# Fitting a minibinder to an Oxalicibacterium adhesin

The binder covers a surface of this Oxalicibacterium adhesin made mostly of strands and their connecting loops, where aromatic and aliphatic side chains lie among polar and charged ones.

Target sequence: MFKYLMAIPASLALLATMPAQASDITVICNVQQTTDGKPQASFKRRYEIDLEPRYFKTSVDTGKGFLGEQEGFPQDINASRIVFVDDGEIMQYYDRSNGEYFYQDVSANIEATGTCTEKTAAPKPDAVKPLPARE

Starting binder, 73 residues: MTIKEKLRKMFSELFDKGDKKKAIKLLKEMGLDEEPYDFLMAVLSGPRPPMSDEKIDEFADELADFLEKKEKN

In silico complex, binder last:
């Protein structure tokens, strides 16, 4: 007598892994910023952006590497723009349709514009998994 | 006050108290040369997430080390 099927081992799909640092989009902007009407030395601003769920990191490079990393959540992502901040005092966005960066802080009298280059990370199929499946 | 201590105070006003005007005032009072001033102004045009005191200290330490390192290197 024989021909028993073996039990199927349950395989647990876990929250496997925290992907290290891949972002959906990397944007590097050459920025001209003006404070109180006076131009500052230009600098580069980098954004590392995840589209879903919305998240970004940003840092600046004034000639010695990217530093001062900060993080946030874009307030809006639409077909042409990723709006990082729009809180009534500050407007800050990257426009994907034309590669432009804009920043204005009216109360601090700071304005900036820039031209950006977008790099897509490796193939994007890594959508963040919809979270926890109900079982 | 050291550079780190001045940055910590400035970033505490910005990230803990949400007072960008006072943070910029403190930055201007540091009397920095143009290059470090422009660098910190570029950092200040980033987002303003709340930070704990420990994160503020780490952030200030990182940037103070960077500002001081350009002399040693």
């Amino acid at each position: 007598m024989f021909k028993y099927l073996m039990a199927i081992p349950a395989s647990l799909a876990l929250l496997a892994t925290m992907p290290a640092q891949a972002s959906d989009i990397t944007v590097i902007c050459n920025v001209q910023q003006t404070t109180d009407g006076k131009p500052q030395a230009s600098f580069k601003r980098r954004y590392e952006i995840d589209l879903e769920p919305r998240y970004f990191k940003t840092s600046v490079d004034t000639g010695k590497g990217f530093l001062g990393e900060q993080e946030g959540f874009p307030q809006d992502i639409n077909a042409s723009r990723i709006v990082f901040v729009d809180d009534g005092e500050i407007m800050q966005y990257y426009d994907r349709s034309n590669g432009e960066y804009f920043y204005q802080d009216v109360s601090a009298n700071i304005e900036a514009t820039g031209t950006c280059t977008e790099k897509t990370a490796a193939p994007k199929p890594d959508a963040v998994k919809p979270l926890p499946a109900r079982e | 006050m050291t550079i780190k201590e001045k940055l910590r105070k400035m970033f505490s006003e910005l990230f803990d108290k949400g007072d960008k005007k006072k943070a910029i005032k403190l930055l201007k009072e540091m009397g920095l040369d143009e290059e470090p001033y422009d660098f910190l102004m570029a950092v200040l045009s980033g987002p303003r997430p709340p930070m704990s005191d420990e994160k503020i200290d780490e952030f200030a330490d990182e940037l103070a080390d960077f500002l001081e390192k350009k002399e040693k290197n």

All structures and binding outcomes here are computed, so experiments might tell a different story. Each round makes replacements in the best binder so far, called the reference.

## Helices 2 and 3 and their neighbours

Problem 1. Is the K20M, F39N, E62T, K70D variant predicted to be a poorer binder than the starting design?

Solution. Yes, a poorer one. M20 touches target A108 and I110 but gives up lysine's salt bridge to target D105 and hydrogen bond to target Y103. N39 hydrogen-bonds to target T62 while losing target V60 and L67. Either loss may outweigh removing K70's positive charge from beside target K64.

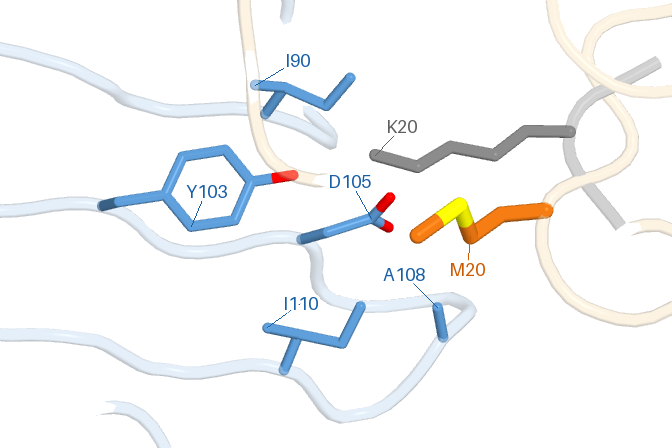
K20M near target Y103, D105 and A108, with the old side chain gray, the new one orange and target residues blue. In every panel, a dashed line is a polar contact in that particular model; some don't hold up in repeat predictions, and the text doesn't count them.

Problem 2. True or false: F15Y, K20T, M41L and P49D would boost predicted affinity.

Solution. True, it rises, and this variant becomes the reference. Y15 hydrogen-bonds to target Q70, while T20 hydrogen-bonds to target D105 and touches target A108. L41 keeps only methionine's contact with target Q40, and loop residue D49 meets target G72. No single replacement can claim the credit.

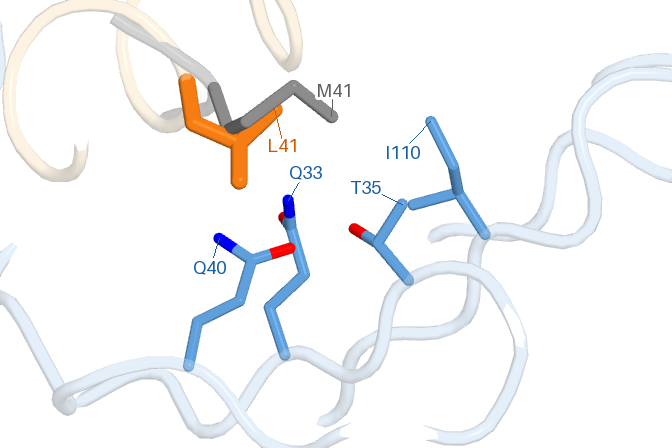
M41L beside target Q33, T35, Q40 and I110.

Problem 3. Is F39A bad news for modelled binding?

Solution. No, it is good news, and A39 joins the reference. This helix 3 position lets go of target V60 and L67 but keeps target T62. Meanwhile, the backbones of binder L41 and P47 gain hydrogen bonds to target Q33 and Q70, respectively. Removing the ring plausibly lets the helix and following loop settle better.

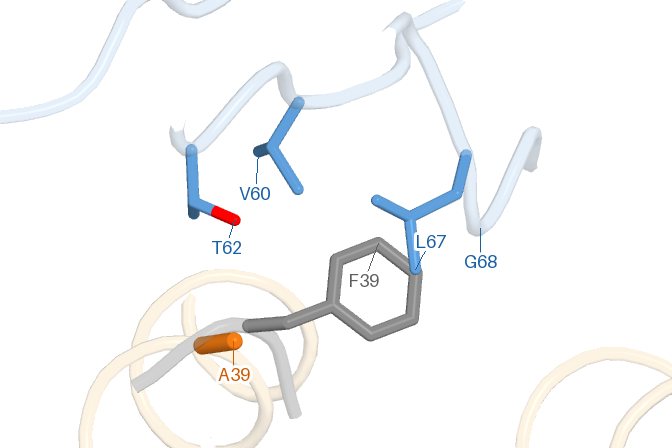
F39A beside target V60, T62 and L67.

Problem 4. Do T20R, L41K, V43S and F66I favour predicted binding or disfavour it?

Solution. They strongly disfavour it, and no reliable bound arrangement emerges. In the reference, L41 rests against target T35 and Q40, and T20 against target A108. Long, charged side chains may suit these spots poorly.

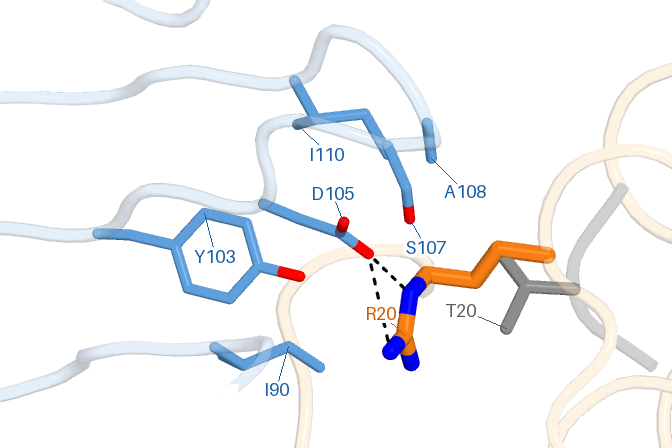
T20R near target D105, S107 and A108.

## Helix 3 and the following loop

Problem 5. Is the A39H, L41Y, S45Y, D49K variant expected to bind worse?

Solution. Yes, far worse, with no trustworthy placement on the target. The reference's small S45 hydrogen-bonds to target Q33 and R45. Rings at binder positions 39, 41 and 45 may overcrowd this closely fitted helix face.

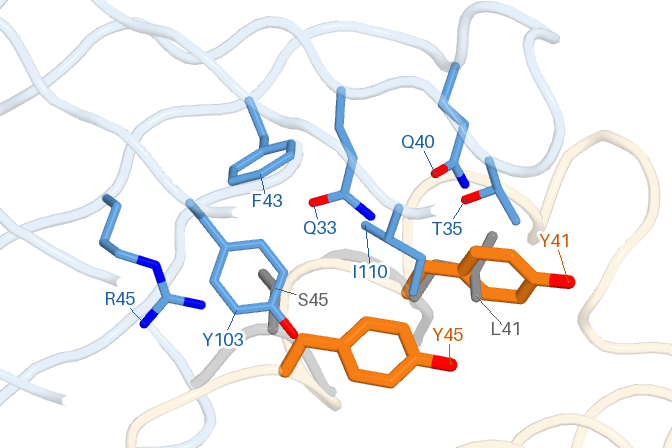
S45Y and L41Y among target Q33, Q40, R45 and Y103.

Problem 6. Do P47A, R48F, E62T and F66K make a poorer predicted binder than the reference?

Solution. Yes, much poorer, and its position is uncertain. The replacements remove P47's ring from target F56, T58 and Q70, R48's salt bridge with target D105, and F66's ring from target L67. Any of these losses could matter.

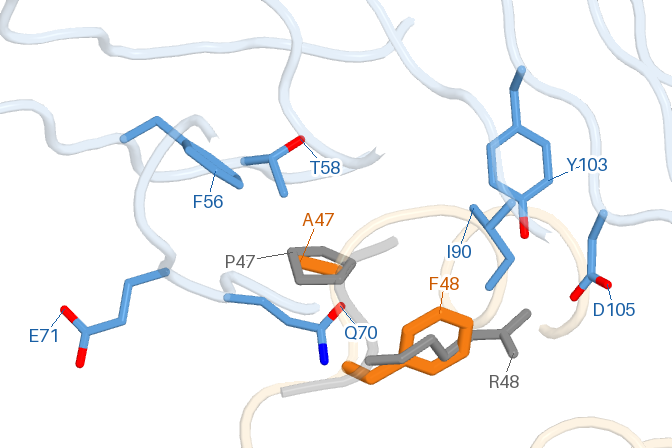
R48F and P47A near target F56, T58, Y103 and D105.

Problem 7. True or false: Y15V, I24M, D38E and L41A would raise computed affinity.

Solution. False; it falls sharply, leaving no dependable model of the complex. In the reference, D38 hydrogen-bonds to the backbone of target A41. Glutamate may overreach there, while alanine may be too short to replace L41's packing.

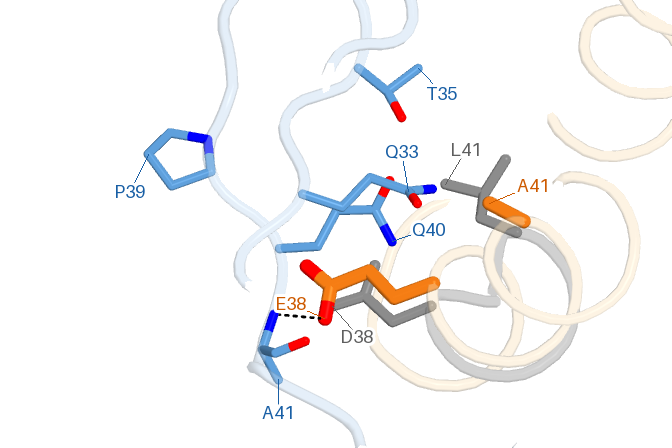
D38E and L41A beside target T35, Q40 and A41.

Problem 8. Is R48Y bad news for predicted binding?

Solution. Yes, it is. Tyrosine still touches target I90 and hydrogen-bonds to target Y103, but the salt bridge to target D105 becomes an ordinary hydrogen bond. This suggests that positive charge matters at this loop position.

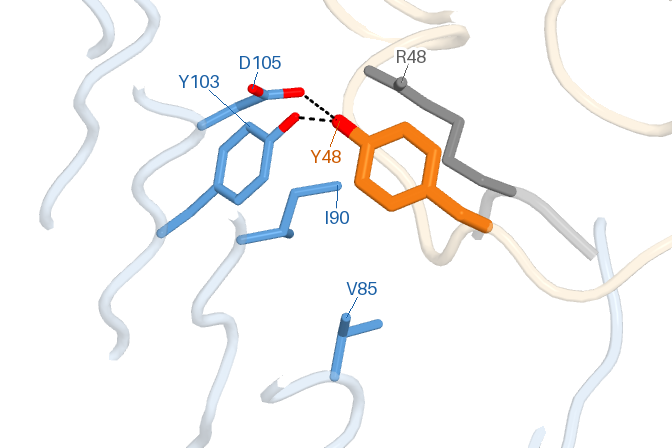
R48Y beside target I90, Y103 and D105.

## The flanking helices

Problem 9. Does Y15F favour or disfavour modelled binding?

Solution. It disfavours it. Y15, in helix 1, only grazes target Q70 in the current reference, whereas phenylalanine lies against it. Binder L41 also loses its backbone hydrogen bond to target Q33. The hydroxyl seems useful, although the local contacts do not show why.

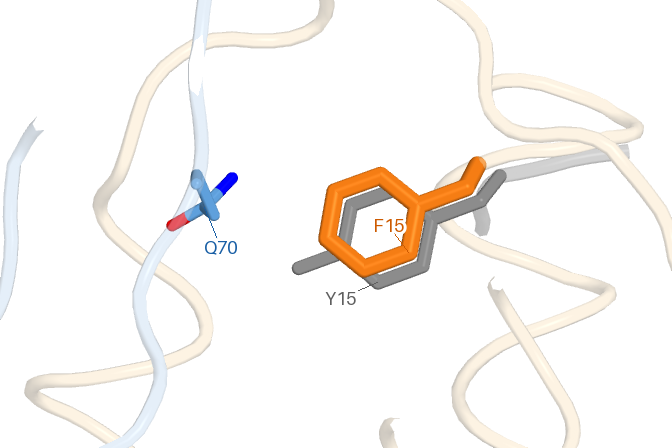
Y15F next to target Q70.

Problem 10. Is the E34G, L41N, F59D, L63K variant predicted to bind worse?

Solution. Yes, far worse, and it cannot be placed with confidence. F59, in helix 4, ordinarily covers target G68 and Q70. Polar replacements there and at L41 probably sacrifice packing, and glycine may loosen helix 3.

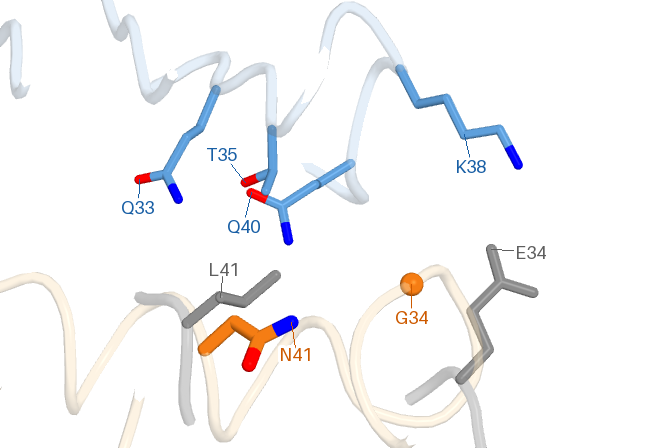
L41N and E34G near target T35, K38 and Q40.

Problem 11. Is the I24M, L41V, L44Y, F59A variant a poorer binder in the predictions?

Solution. Yes, by a wide margin, with its contacts unresolved. Shortening L41 and F59 may leave gaps over target T35 and Q70, respectively, although the other replacements could also contribute.

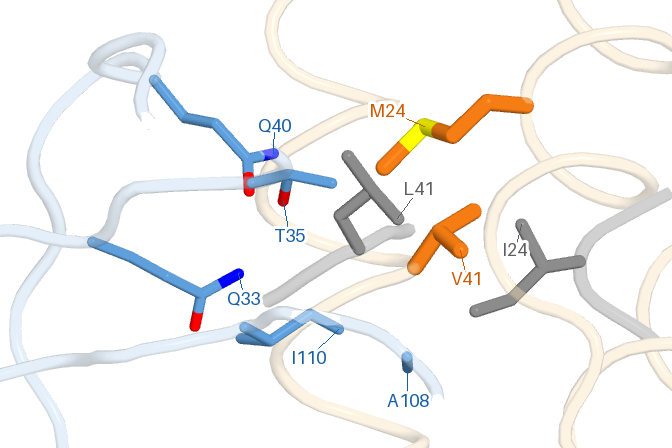
L41V and I24M near target T35, Q40, A108 and I110.

## The central helix face and its rim

Problem 12. True or false: E34Q, L41S, A42L and F66Y would improve expected affinity.

Solution. False; it drops steeply. L42 retains alanine's contacts with target F43 and V60 and also reaches target Q33. S41 trades leucine's packing for a hydrogen bond to target Q40, and Y66 gains one to target T62. Lost packing at binder position 41 or crowding at 42 may outweigh these additions.

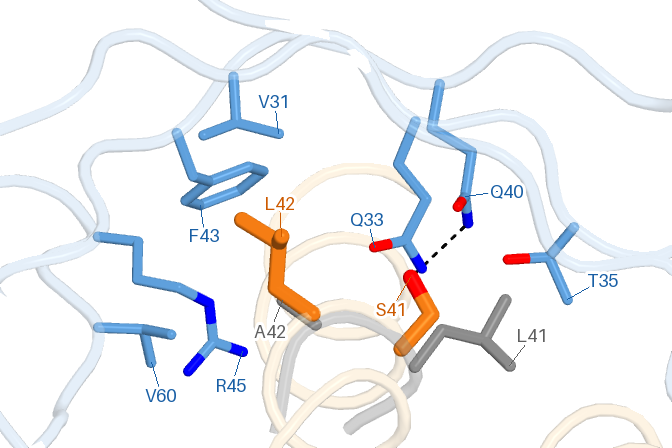
A42L and L41S among target Q33, Q40, F43 and V60.

Problem 13. Are L41I, A42V, F59L and E62Q bad news for computed binding?

Solution. Yes, despite their conservative chemistry. V42 preserves alanine's contacts, and Q62 keeps the hydrogen bond to the backbone of target G68. However, I41 loses target Q33 and Q40, and L59 loses target Q70, suggesting that shape matters as well as hydrophobicity.

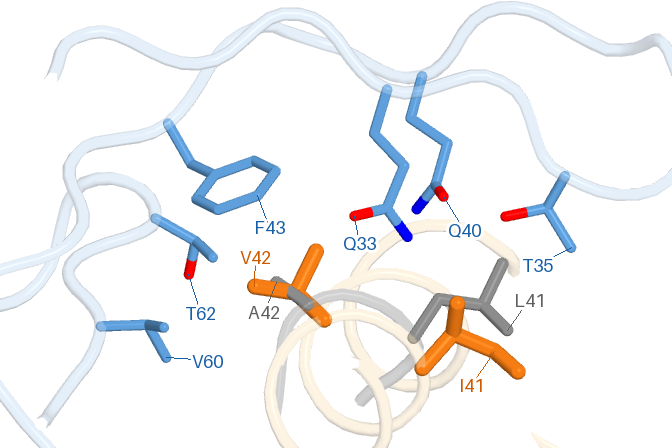
A42V and L41I near target T35, Q40, F43 and V60.

Problem 14. Do A39L, R48E, L63Y and K70T favour or disfavour predicted binding?

Solution. They disfavour it heavily. E48 loses the salt bridge to target D105 and brings negative charge near target D87. L39 still touches target T62, but binder A42 parts from target V60. Both charge reversal and added bulk are plausible causes, consistent with rounds 8 and 3.

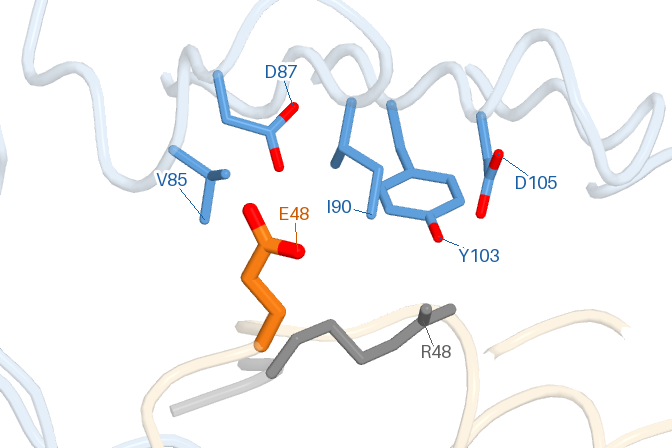
R48E near target D87, I90 and D105.

Problem 15. Is the Y15L, D38K, A42S, L63I variant expected to bind worse?

Solution. Yes, much worse, and no convincing complex is predicted. Serine would bring a hydroxyl to the nonpolar patch of target F43 and V60, while lysine is unlikely to reproduce D38's bond to the target backbone. Neither effect is isolated.

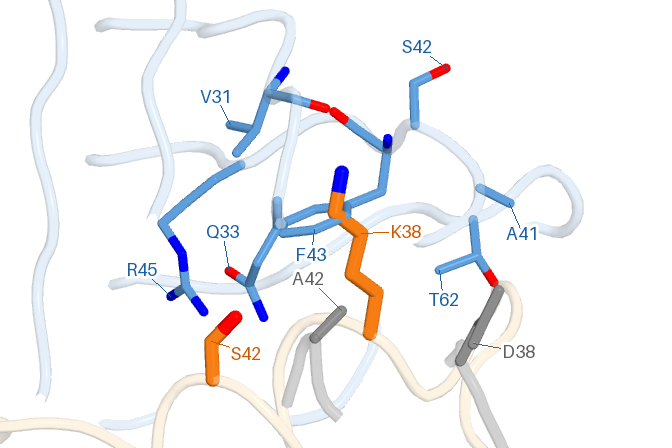
A42S and D38K near target A41, F43 and R45, with the variant laid onto the reference's pose.

Problem 16. Does V43I make a poorer predicted binder than the reference?

Solution. Yes, a poorer one. Valine only brushes the target, whereas isoleucine presses against target V60 and L67. Its binder neighbour A42 loses contact with target V60, so the extra carbon may shift helix 3 from its preferred seat.

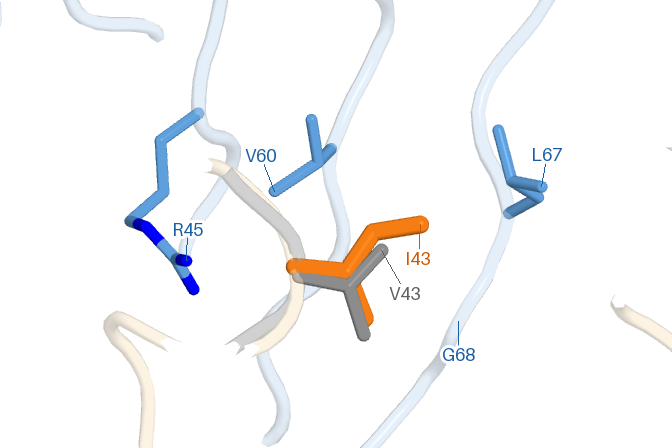
V43I beside target R45, V60 and L67.

## The whole interface

The best design comes from round 3. It carries F15Y, K20T, F39A, M41L and P49D and is predicted to bind far better than the start, with a confidently modelled interface.

Final sequence: MTIKEKLRKMFSELYDKGDTKKAIKLLKEMGLDEEPYDALLAVLSGPRDPMSDEKIDEFADELADFLEKKEKN

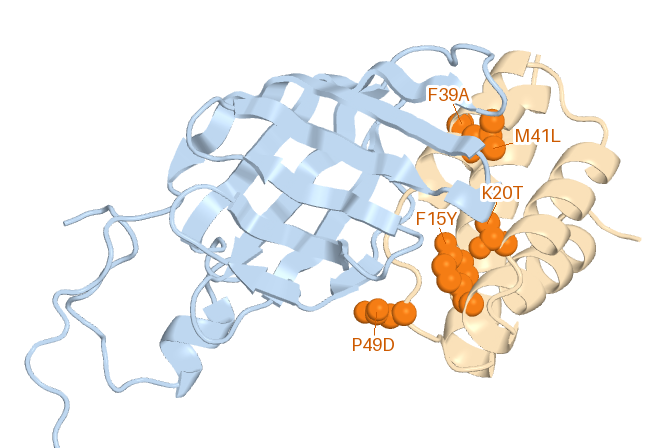
The final complex, with the target pale blue, the binder pale orange and side chains that differ from the start as orange spheres.

The predictions favour a closely seated helix 3, with alanine over phenylalanine at binder position 39 and valine over isoleucine at 43. Single replacements also support arginine at 48, facing target D105, and tyrosine over phenylalanine at 15.

Combined replacements give weaker evidence for the rest. They point to keeping binder D38 and S45 for hydrogen bonds, L41 against target T35 and Q40, small A42 over target F43 and V60, and the rings of binder P47 and F59 beside target Q70. The predictions argue against crowding the helix 3 face, making its nonpolar contacts polar, or placing an acidic side chain near target D87 and D105.